# Case Study: Mutants of a Minibinder against an ACT Domain Protein

The target is the UPF0735 ACT domain-containing protein BN3661_02144 from Bacillota.

Target sequence: MPELARFYVVEASALPEVFLRVAEAKEYLNNGQAQSSAEASRMAGISRSAFYKYKDAFFPYNDRTNSCIITMHMILRDRPGVLSQVIASLYQSGVNILTINQNIPVMGAAPVSISVRTDQGDFKLEDLLGALKEIDGVQSIENVSGA

Starting minibinder: SNYLLARPHEAYAQMELYNEEFEEIDKELEDAVEDFLKRSGDKEKKKEANDMIDSFWEIVYSRIFSGVASAKEMVEEGREFVKELREFLNQ

The two are predicted to dock like this:
Amino acid sequence: MPELARFYVVEASALPEVFLRVAEAKEYLNNGQAQSSAEASRMAGISRSAFYKYKDAFFPYNDRTNSCIITMHMILRDRPGVLSQVIASLYQSGVNILTINQNIPVMGAAPVSISVRTDQGDFKLEDLLGALKEIDGVQSIENVSGA
Amino acid sequence: SNYLLARPHEAYAQMELYNEEFEEIDKELEDAVEDFLKRSGDKEKKKEANDMIDSFWEIVYSRIFSGVASAKEMVEEGREFVKELREFLNQ
């Protein structure tokens, strides 16, 4: 069966309980009640493993597009030049980089989160993601802004 | 909001097949930090260890989701990571 859709719009009450706990943990982090994923997960009654398993699997529904800001989570090989090539590719695509956050490397790789803004009406996110995936050392990349 | 975007993906079935192993690794990592806290008040090393654990989990599930690694491979890497974290905390 081919992939029917990448995302479905669902009522929150129809989600498994673990998704609701993950949503609570995300909210604790967003509103400052928790200062770390460890604290947020404990407050929500789930393991950190469960939190990371599902944190990017669902998002609050927004039927108005925020077409200006795109946030990407990626895993980069821990090697000189990989991040700089990602940044160069972003600048060549014409987006404005808002934030870059790189986490501590483990297992030879590092999680990186980049937010960008575009003011181009003809901007195509899939072209940007395709170009970034071709950079040697980009292991994975996901759009997590729900656009 | 009563509505969420949810992403079905076949990788989640693989993750669930090995969920017990991932939960065991999770407990071992948490125990390593707890054992360290019993003998040290070094807040910076505690923070660094927790940052390493956060990076570890994000990498694990991202690699499984993208197909770069299987869940079984990540369980094996996780068991090695537990040893590495304990060595880091014992320095």

All structures here are computed models of target and binder together, and every binding outcome is a prediction drawn from them, not a measurement.

## F22V

The first mutant replaced F22, on the binder's first helix, with valine. F22 only grazed target S49. The replacement is expected to reduce affinity, so the starting design remained the incumbent. V22 still grazed S49. Elsewhere, binder S62 gained a hydrogen bond to target S140, while E48 lost its packing on I104 and F65 its packing on E142. The direct contacts at position 22 do not explain the result.

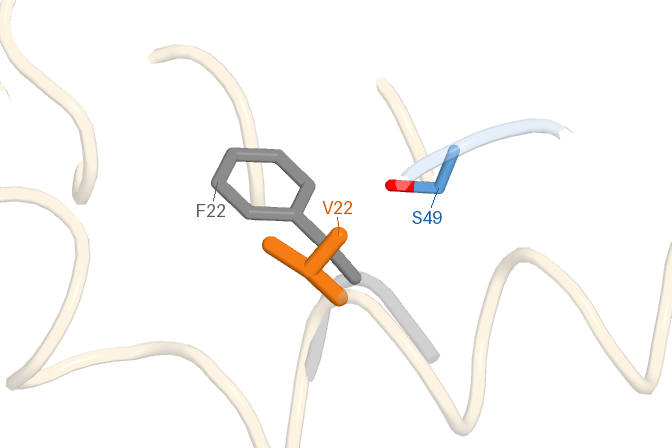
Close-up of F22V near target S49, with the old side chain in gray, the new one in orange and the target in blue. Dashes in these pictures mark polar contacts in a single prediction; only those that persist from model to model count as bonds in the text.

## E23L

One position along the same helix, E23 made a hydrogen bond to target S47. Leucine took its place. This mutant is expected to reduce affinity greatly, and the incumbent stayed. L23 merely brushed S47, and binder R7 and N19 also lost hydrogen bonds to the target. A likely reason is that leucine's nonpolar side chain cannot hydrogen-bond to the serine.

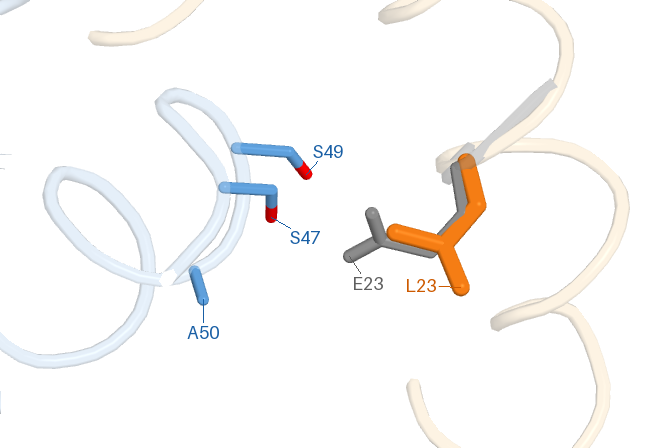
Close-up of E23L, with target residues S47, S49 and A50.

## L5P

L5 sits in the binder's edge strand. Its side chain packed on target F7 and Y61, and its backbone paired with that of F59. With proline there instead, affinity is expected to fall, and the incumbent was kept. P5 held no lasting contact with the target, and neighboring N2 and Y3 lost backbone hydrogen bonds. Proline has no backbone N-H to offer, which probably disfavored the strand pairing.

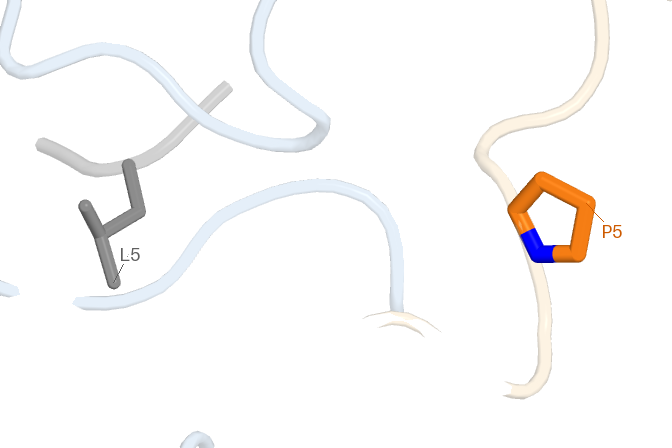
Close-up of L5P, with the old binder laid onto the new pose and no target residue close enough to be drawn.

## E30Y

E30, farther along the first helix, formed a salt bridge with target R48. The mutant carried tyrosine at this position. It is predicted to bind less well than the incumbent, which therefore stood. Y30 found no stable partner on the target, and L5 lost its packing on F7. Tyrosine has no negative charge to pair with the arginine, a plausible cause of the loss.

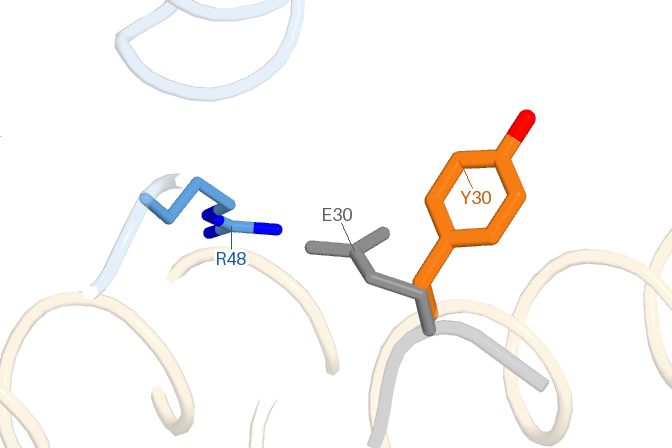
Close-up of E30Y beside target R48.

## D54Q/F56V

Two replacements on the second helix came together. D54 hydrogen-bonded to target S37 and Y52, formed a salt bridge with R48 and packed on Y52; F56 packed on M107. The pair is expected to reduce affinity greatly, leaving the incumbent in place. Q54 kept only the packing on Y52, whereas V56 packed on both V106 and M107. The neutral glutamine could not replace the salt bridge, which may account for much of the drop, though the mutant does not separate the two changes.

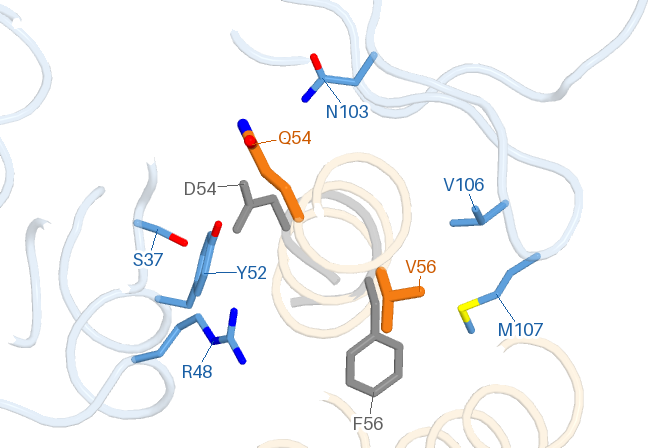
Close-up of D54Q and F56V, with target residues S37, R48, Y52, N103, V106 and M107.

## Y12A

Y12, on the first helix, packed on target K53, Y54 and A57. Alanine replaced it. The predicted effect is reduced affinity, and the incumbent was retained. A12 touched none of the three residues steadily, and the backbone pairing of the binder's first residues shifted along the target. Losing the broad aromatic side chain probably left this patch poorly covered.

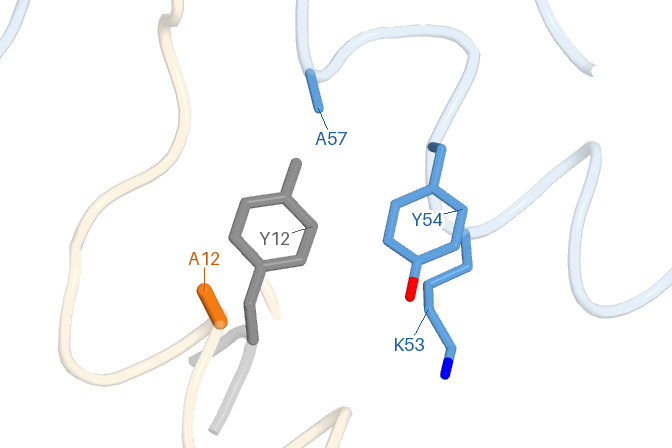
Close-up of Y12A, with target residues K53, Y54 and A57.

## Y12E

The same tyrosine, with the same three packing contacts, was next exchanged for glutamate. Again the mutant is expected to reduce affinity, and the incumbent did not change. E12 just reached target Y54 and formed no salt bridge with K53. R7 also lost its hydrogen bond to the backbone of D56. As with alanine, the missing aromatic surface is the likeliest reason; a negative charge did not make up for it.

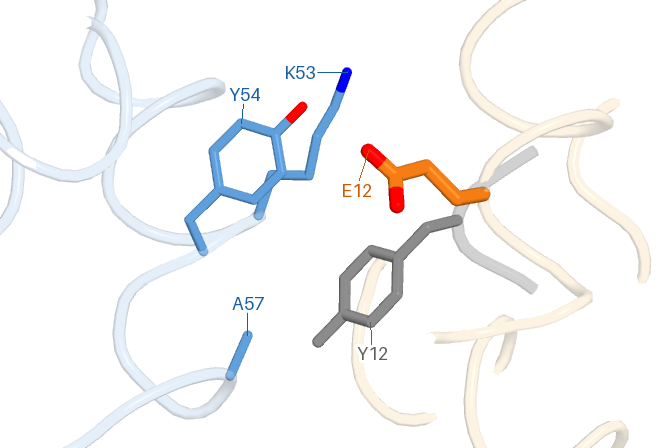
Close-up of Y12E, with target residues K53, Y54 and A57.

## N50Q/F65M

This mutant changed two positions on the second helix. N50 held target R48 through hydrogen bonds from both its backbone and its side chain, while F65 packed on E142. Together the replacements are expected to reduce affinity, so the incumbent remained. Q50 preserved both bonds to R48, but M65 scarcely met E142, and the strand pairing around N2 and Y3 shifted. The unchanged bonds at position 50 offer no explanation, yet the contacts cannot assign the loss to either replacement.

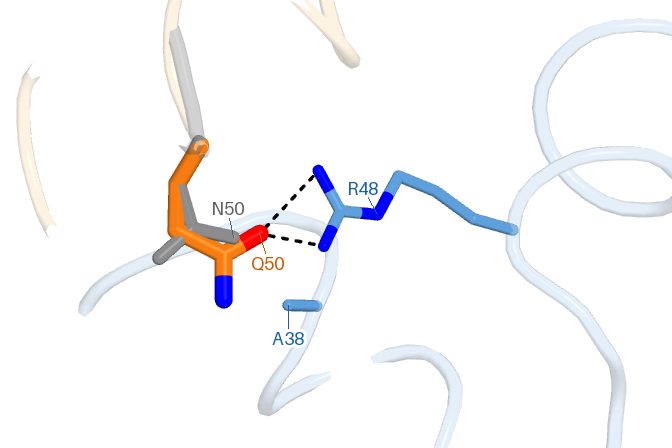
Close-up of N50Q, with target residues A38 and R48.

## R7Q/S55M

R7, in the loop after the binder's strand, packed on target F7 and A57, hydrogen-bonded to the backbone of D56, paired with A57 through its own backbone and formed a salt bridge with E142. S55, on the second helix, hydrogen-bonded to the backbone of I104 and packed on I104, V106 and P111. Glutamine and methionine replaced them. The double mutant is expected to reduce affinity, and the incumbent held. Q7 moved to target R6 and Y8, while M55 packed on N103, V106 and P111 without the hydrogen bond. Loss of arginine's charge opposite E142 may have contributed, but the effects remain combined.

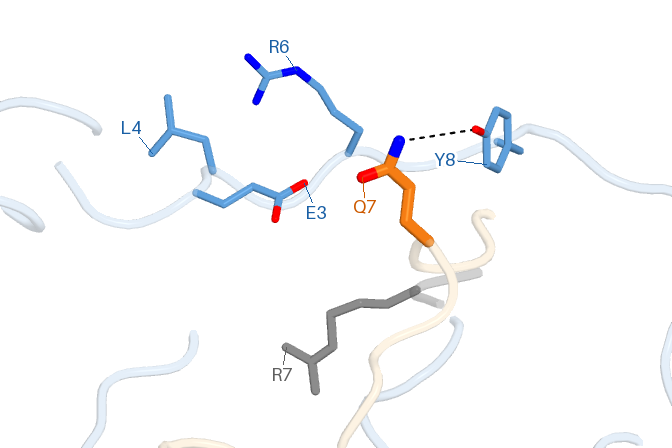
Close-up of R7Q, with the old binder laid onto the new pose and target residues E3, L4, R6 and Y8.

## Y61R

On the second helix, Y61 hydrogen-bonded to target S49 and packed on S49, Y52 and K53. Arginine was substituted for it. A large reduction in affinity is expected, and the incumbent stayed in use. R61 formed a salt bridge with E142 and a hydrogen bond to the backbone of K53, but gave up its contacts with S49 and Y52. The strand pairing also shifted. Placing a positive charge beside K53 was probably unfavorable, even with E142 as a new partner.

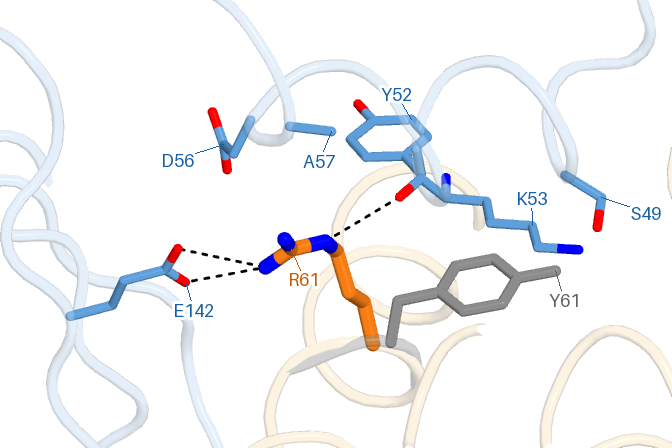
Close-up of Y61R, with target residues S49, Y52, K53, D56, A57 and E142.

## D54Q/R63L

D54Q returned, this time with R63L. D54 had its bonds to target S37, Y52 and R48; R63, also on the second helix, hydrogen-bonded to Q139 and to the backbone of M107. This mutant too is expected to reduce affinity greatly, and the incumbent was unchanged. Q54 again retained only its packing on Y52, and L63 packed on I75 without either hydrogen bond. Both replacements removed a charge and polar contacts, so the loss may be shared.

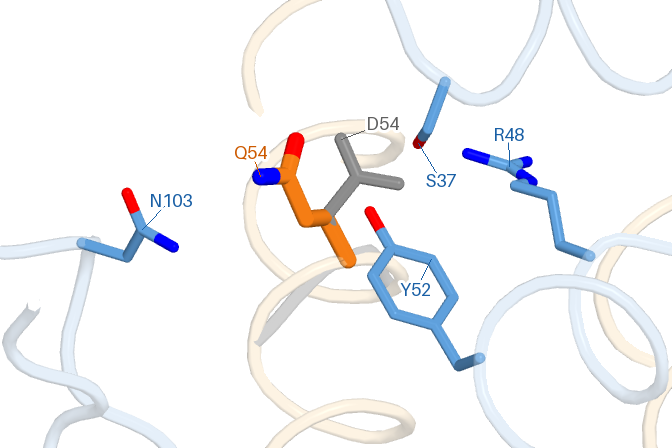
Close-up of D54Q, with target residues S37, R48, Y52 and N103.

## S55E

Here S55, with its hydrogen bond to the backbone of target I104 and its packing on I104, V106 and P111, was replaced alone, by glutamate. The mutant is expected to reduce affinity, and the incumbent persisted. E55 kept the packing and added N103, to which it also hydrogen-bonded, but the bond to I104 was gone. A plausible reason is the cost of placing a larger, charged side chain among mostly nonpolar residues.

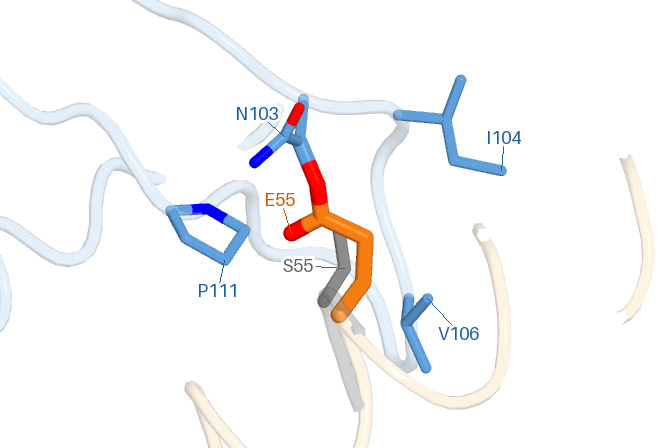
Close-up of S55E, with target residues N103, I104, V106 and P111.

## L4F/E16D

In the binder's strand, L4 paired with the backbone of target V10 and packed on A12, L15 and F58. On the first helix, E16 formed a salt bridge with K53. Phenylalanine and aspartate replaced them. The pair is expected to enhance affinity, and this mutant became the incumbent. F4 kept the earlier contacts and also packed on target A23, F59 and P60; D16 kept the salt bridge and added a hydrogen bond to Y54. Phenylalanine's larger nonpolar surface may have helped, although the gain cannot be divided between the two changes.

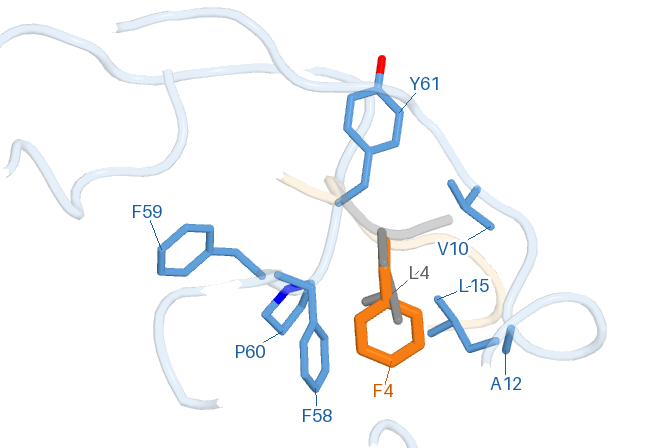
Close-up of L4F, with target residues V10, A12, L15, F58, F59, P60 and Y61.

## A6Y/D54E

A6 paired with the backbone of target Y8, and D54 still bonded to S37, Y52 and R48. Tyrosine and glutamate were introduced on the new incumbent. The mutant is expected to reduce affinity and was not carried forward. Y6 kept the backbone pairing and packed on F19, but E54 only skimmed S36, S37 and Y52. Binder D26 formed a salt bridge with R48 instead. Glutamate's extra length may have suited this site poorly despite its matching charge, though A6Y could also have contributed.

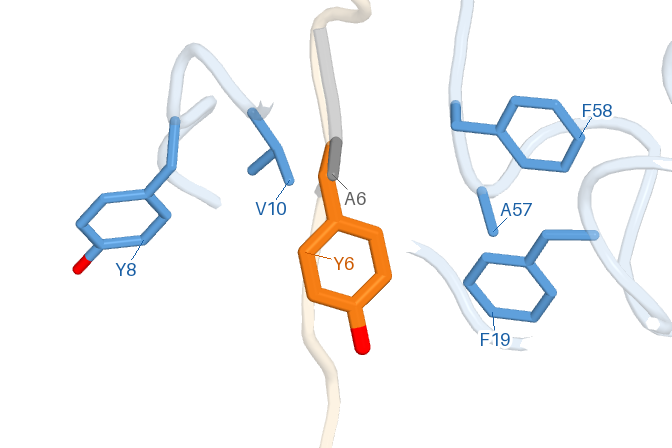
Close-up of A6Y, with target residues Y8, V10, F19, A57 and F58.

## Y3K

Y3, in the strand, packed on target V9, E11 and Y61 and paired with the backbone of Y61. Lysine replaced it. This mutant is expected to enhance affinity, and it became the incumbent. K3 preserved all those contacts, while binder R7 gained a hydrogen bond to the backbone of A5 and F65 packed on A5. Lysine's positive charge near the negative E11 is a likely advantage.

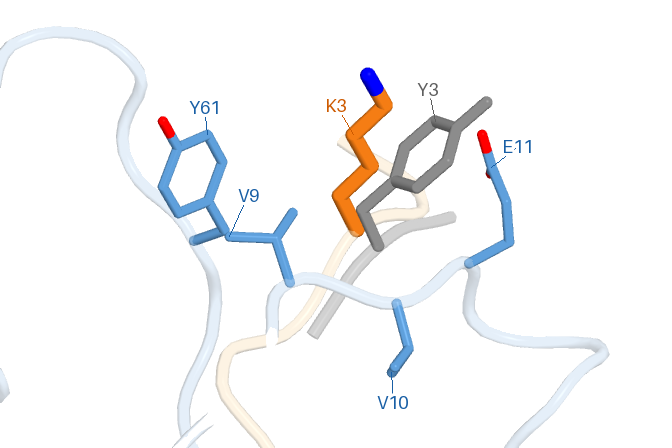
Close-up of Y3K, with target residues V9, V10, E11 and Y61.

## K3E/R7Q

The new K3, packed on target V9, E11 and Y61, became glutamate. Along with it, R7, which had a salt bridge with E142 and hydrogen bonds to the backbones of A5 and D56, became glutamine. The combination is expected to reduce affinity greatly, and the incumbent was kept. Neither new side chain held a steady contact, and N2 and F4 lost backbone pairing. Repulsion between E3 and target E11 and the loss of R7's charge may both have mattered.

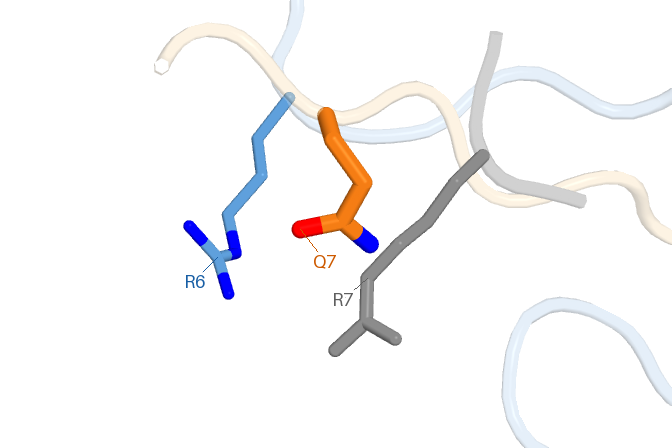
Close-up of R7Q, with the old binder laid onto the new pose and target residue R6.

## E30I/D51T

E30 again supplied the salt bridge to target R48, while D51, on the second helix, lightly touched I104. Isoleucine and threonine replaced them. Affinity is expected to drop greatly, and the incumbent stood. T51 packed on I104, but I30 made no lasting contact. Loss of the charge pairing with R48 is a reasonable partial explanation, consistent with E30Y, though D51T was not tested alone.

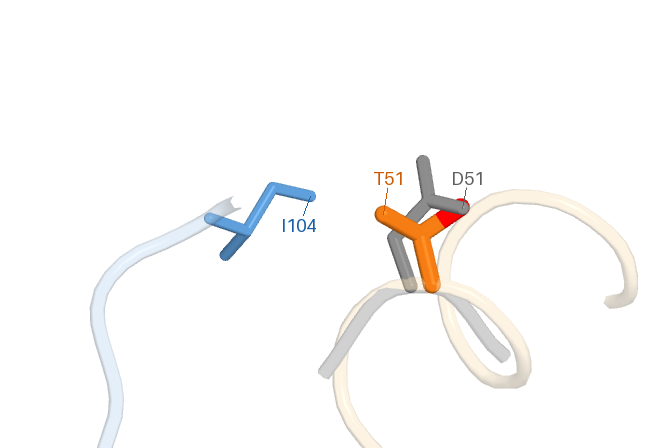
Close-up of D51T beside target I104.

## N2I

N2, just before the strand, paired with the backbone of target A12. Isoleucine replaced it. The mutant is expected to reduce affinity, and the incumbent remained. I2 kept the pairing and even packed on A12, but R7 lost its hydrogen bond to the backbone of A5 and F65 its packing there. The contacts at position 2 do not account for the result; the cause may lie in those distant losses.

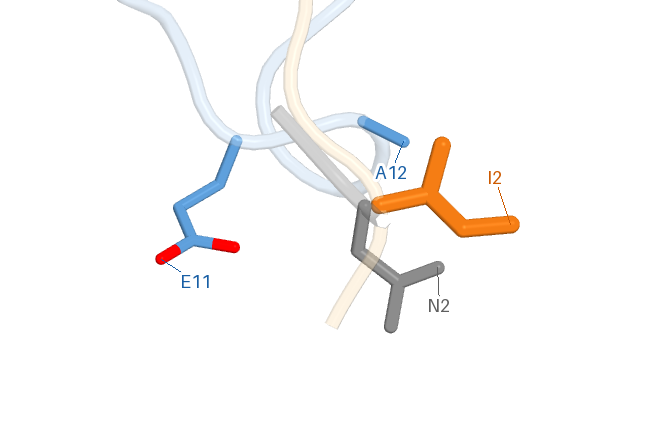
Close-up of N2I, with target residues E11 and A12.

## The Best Design

The best design overall was the Y3K mutant, which also carried L4F and E16D. Compared with the starting design, it is expected to enhance affinity greatly.

Final minibinder: SNKFLARPHEAYAQMDLYNEEFEEIDKELEDAVEDFLKRSGDKEKKKEANDMIDSFWEIVYSRIFSGVASAKEMVEEGREFVKELREFLNQ

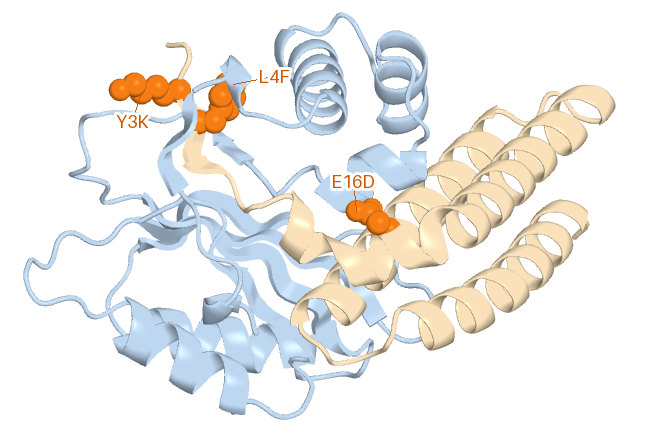
The whole final complex, with the target in pale blue, the binder in pale orange and the side chains that differ from the start as orange spheres.

## What This Target Wants from a Binder

The predictions favor a binder strand that pairs with the target's backbone around V10 and F59. At position 3, they favor lysine over tyrosine near target E11; glutamate looked poor there, though only alongside R7Q. Position 4 appears to suit a large nonpolar side chain, with phenylalanine's benefit still tied to E16D. Proline is best avoided at position 5. Arginine at position 7 seems worth keeping for E142, although both tests of its loss included another change.

On the first helix, the predictions favor an aromatic side chain at position 12, a hydrogen-bonding one at 23 and an acid at 30 to pair with R48. An acid at 16 can pair with K53, whether glutamate or aspartate.

On the second helix, aspartate at 54 is favored over glutamine or glutamate, but every test came with a partner. Tyrosine at 61 is preferred to arginine beside K53, and small, polar serine at 55 to glutamate. W57 and I59 also make broad contacts, but they were never varied, so their importance remains untested.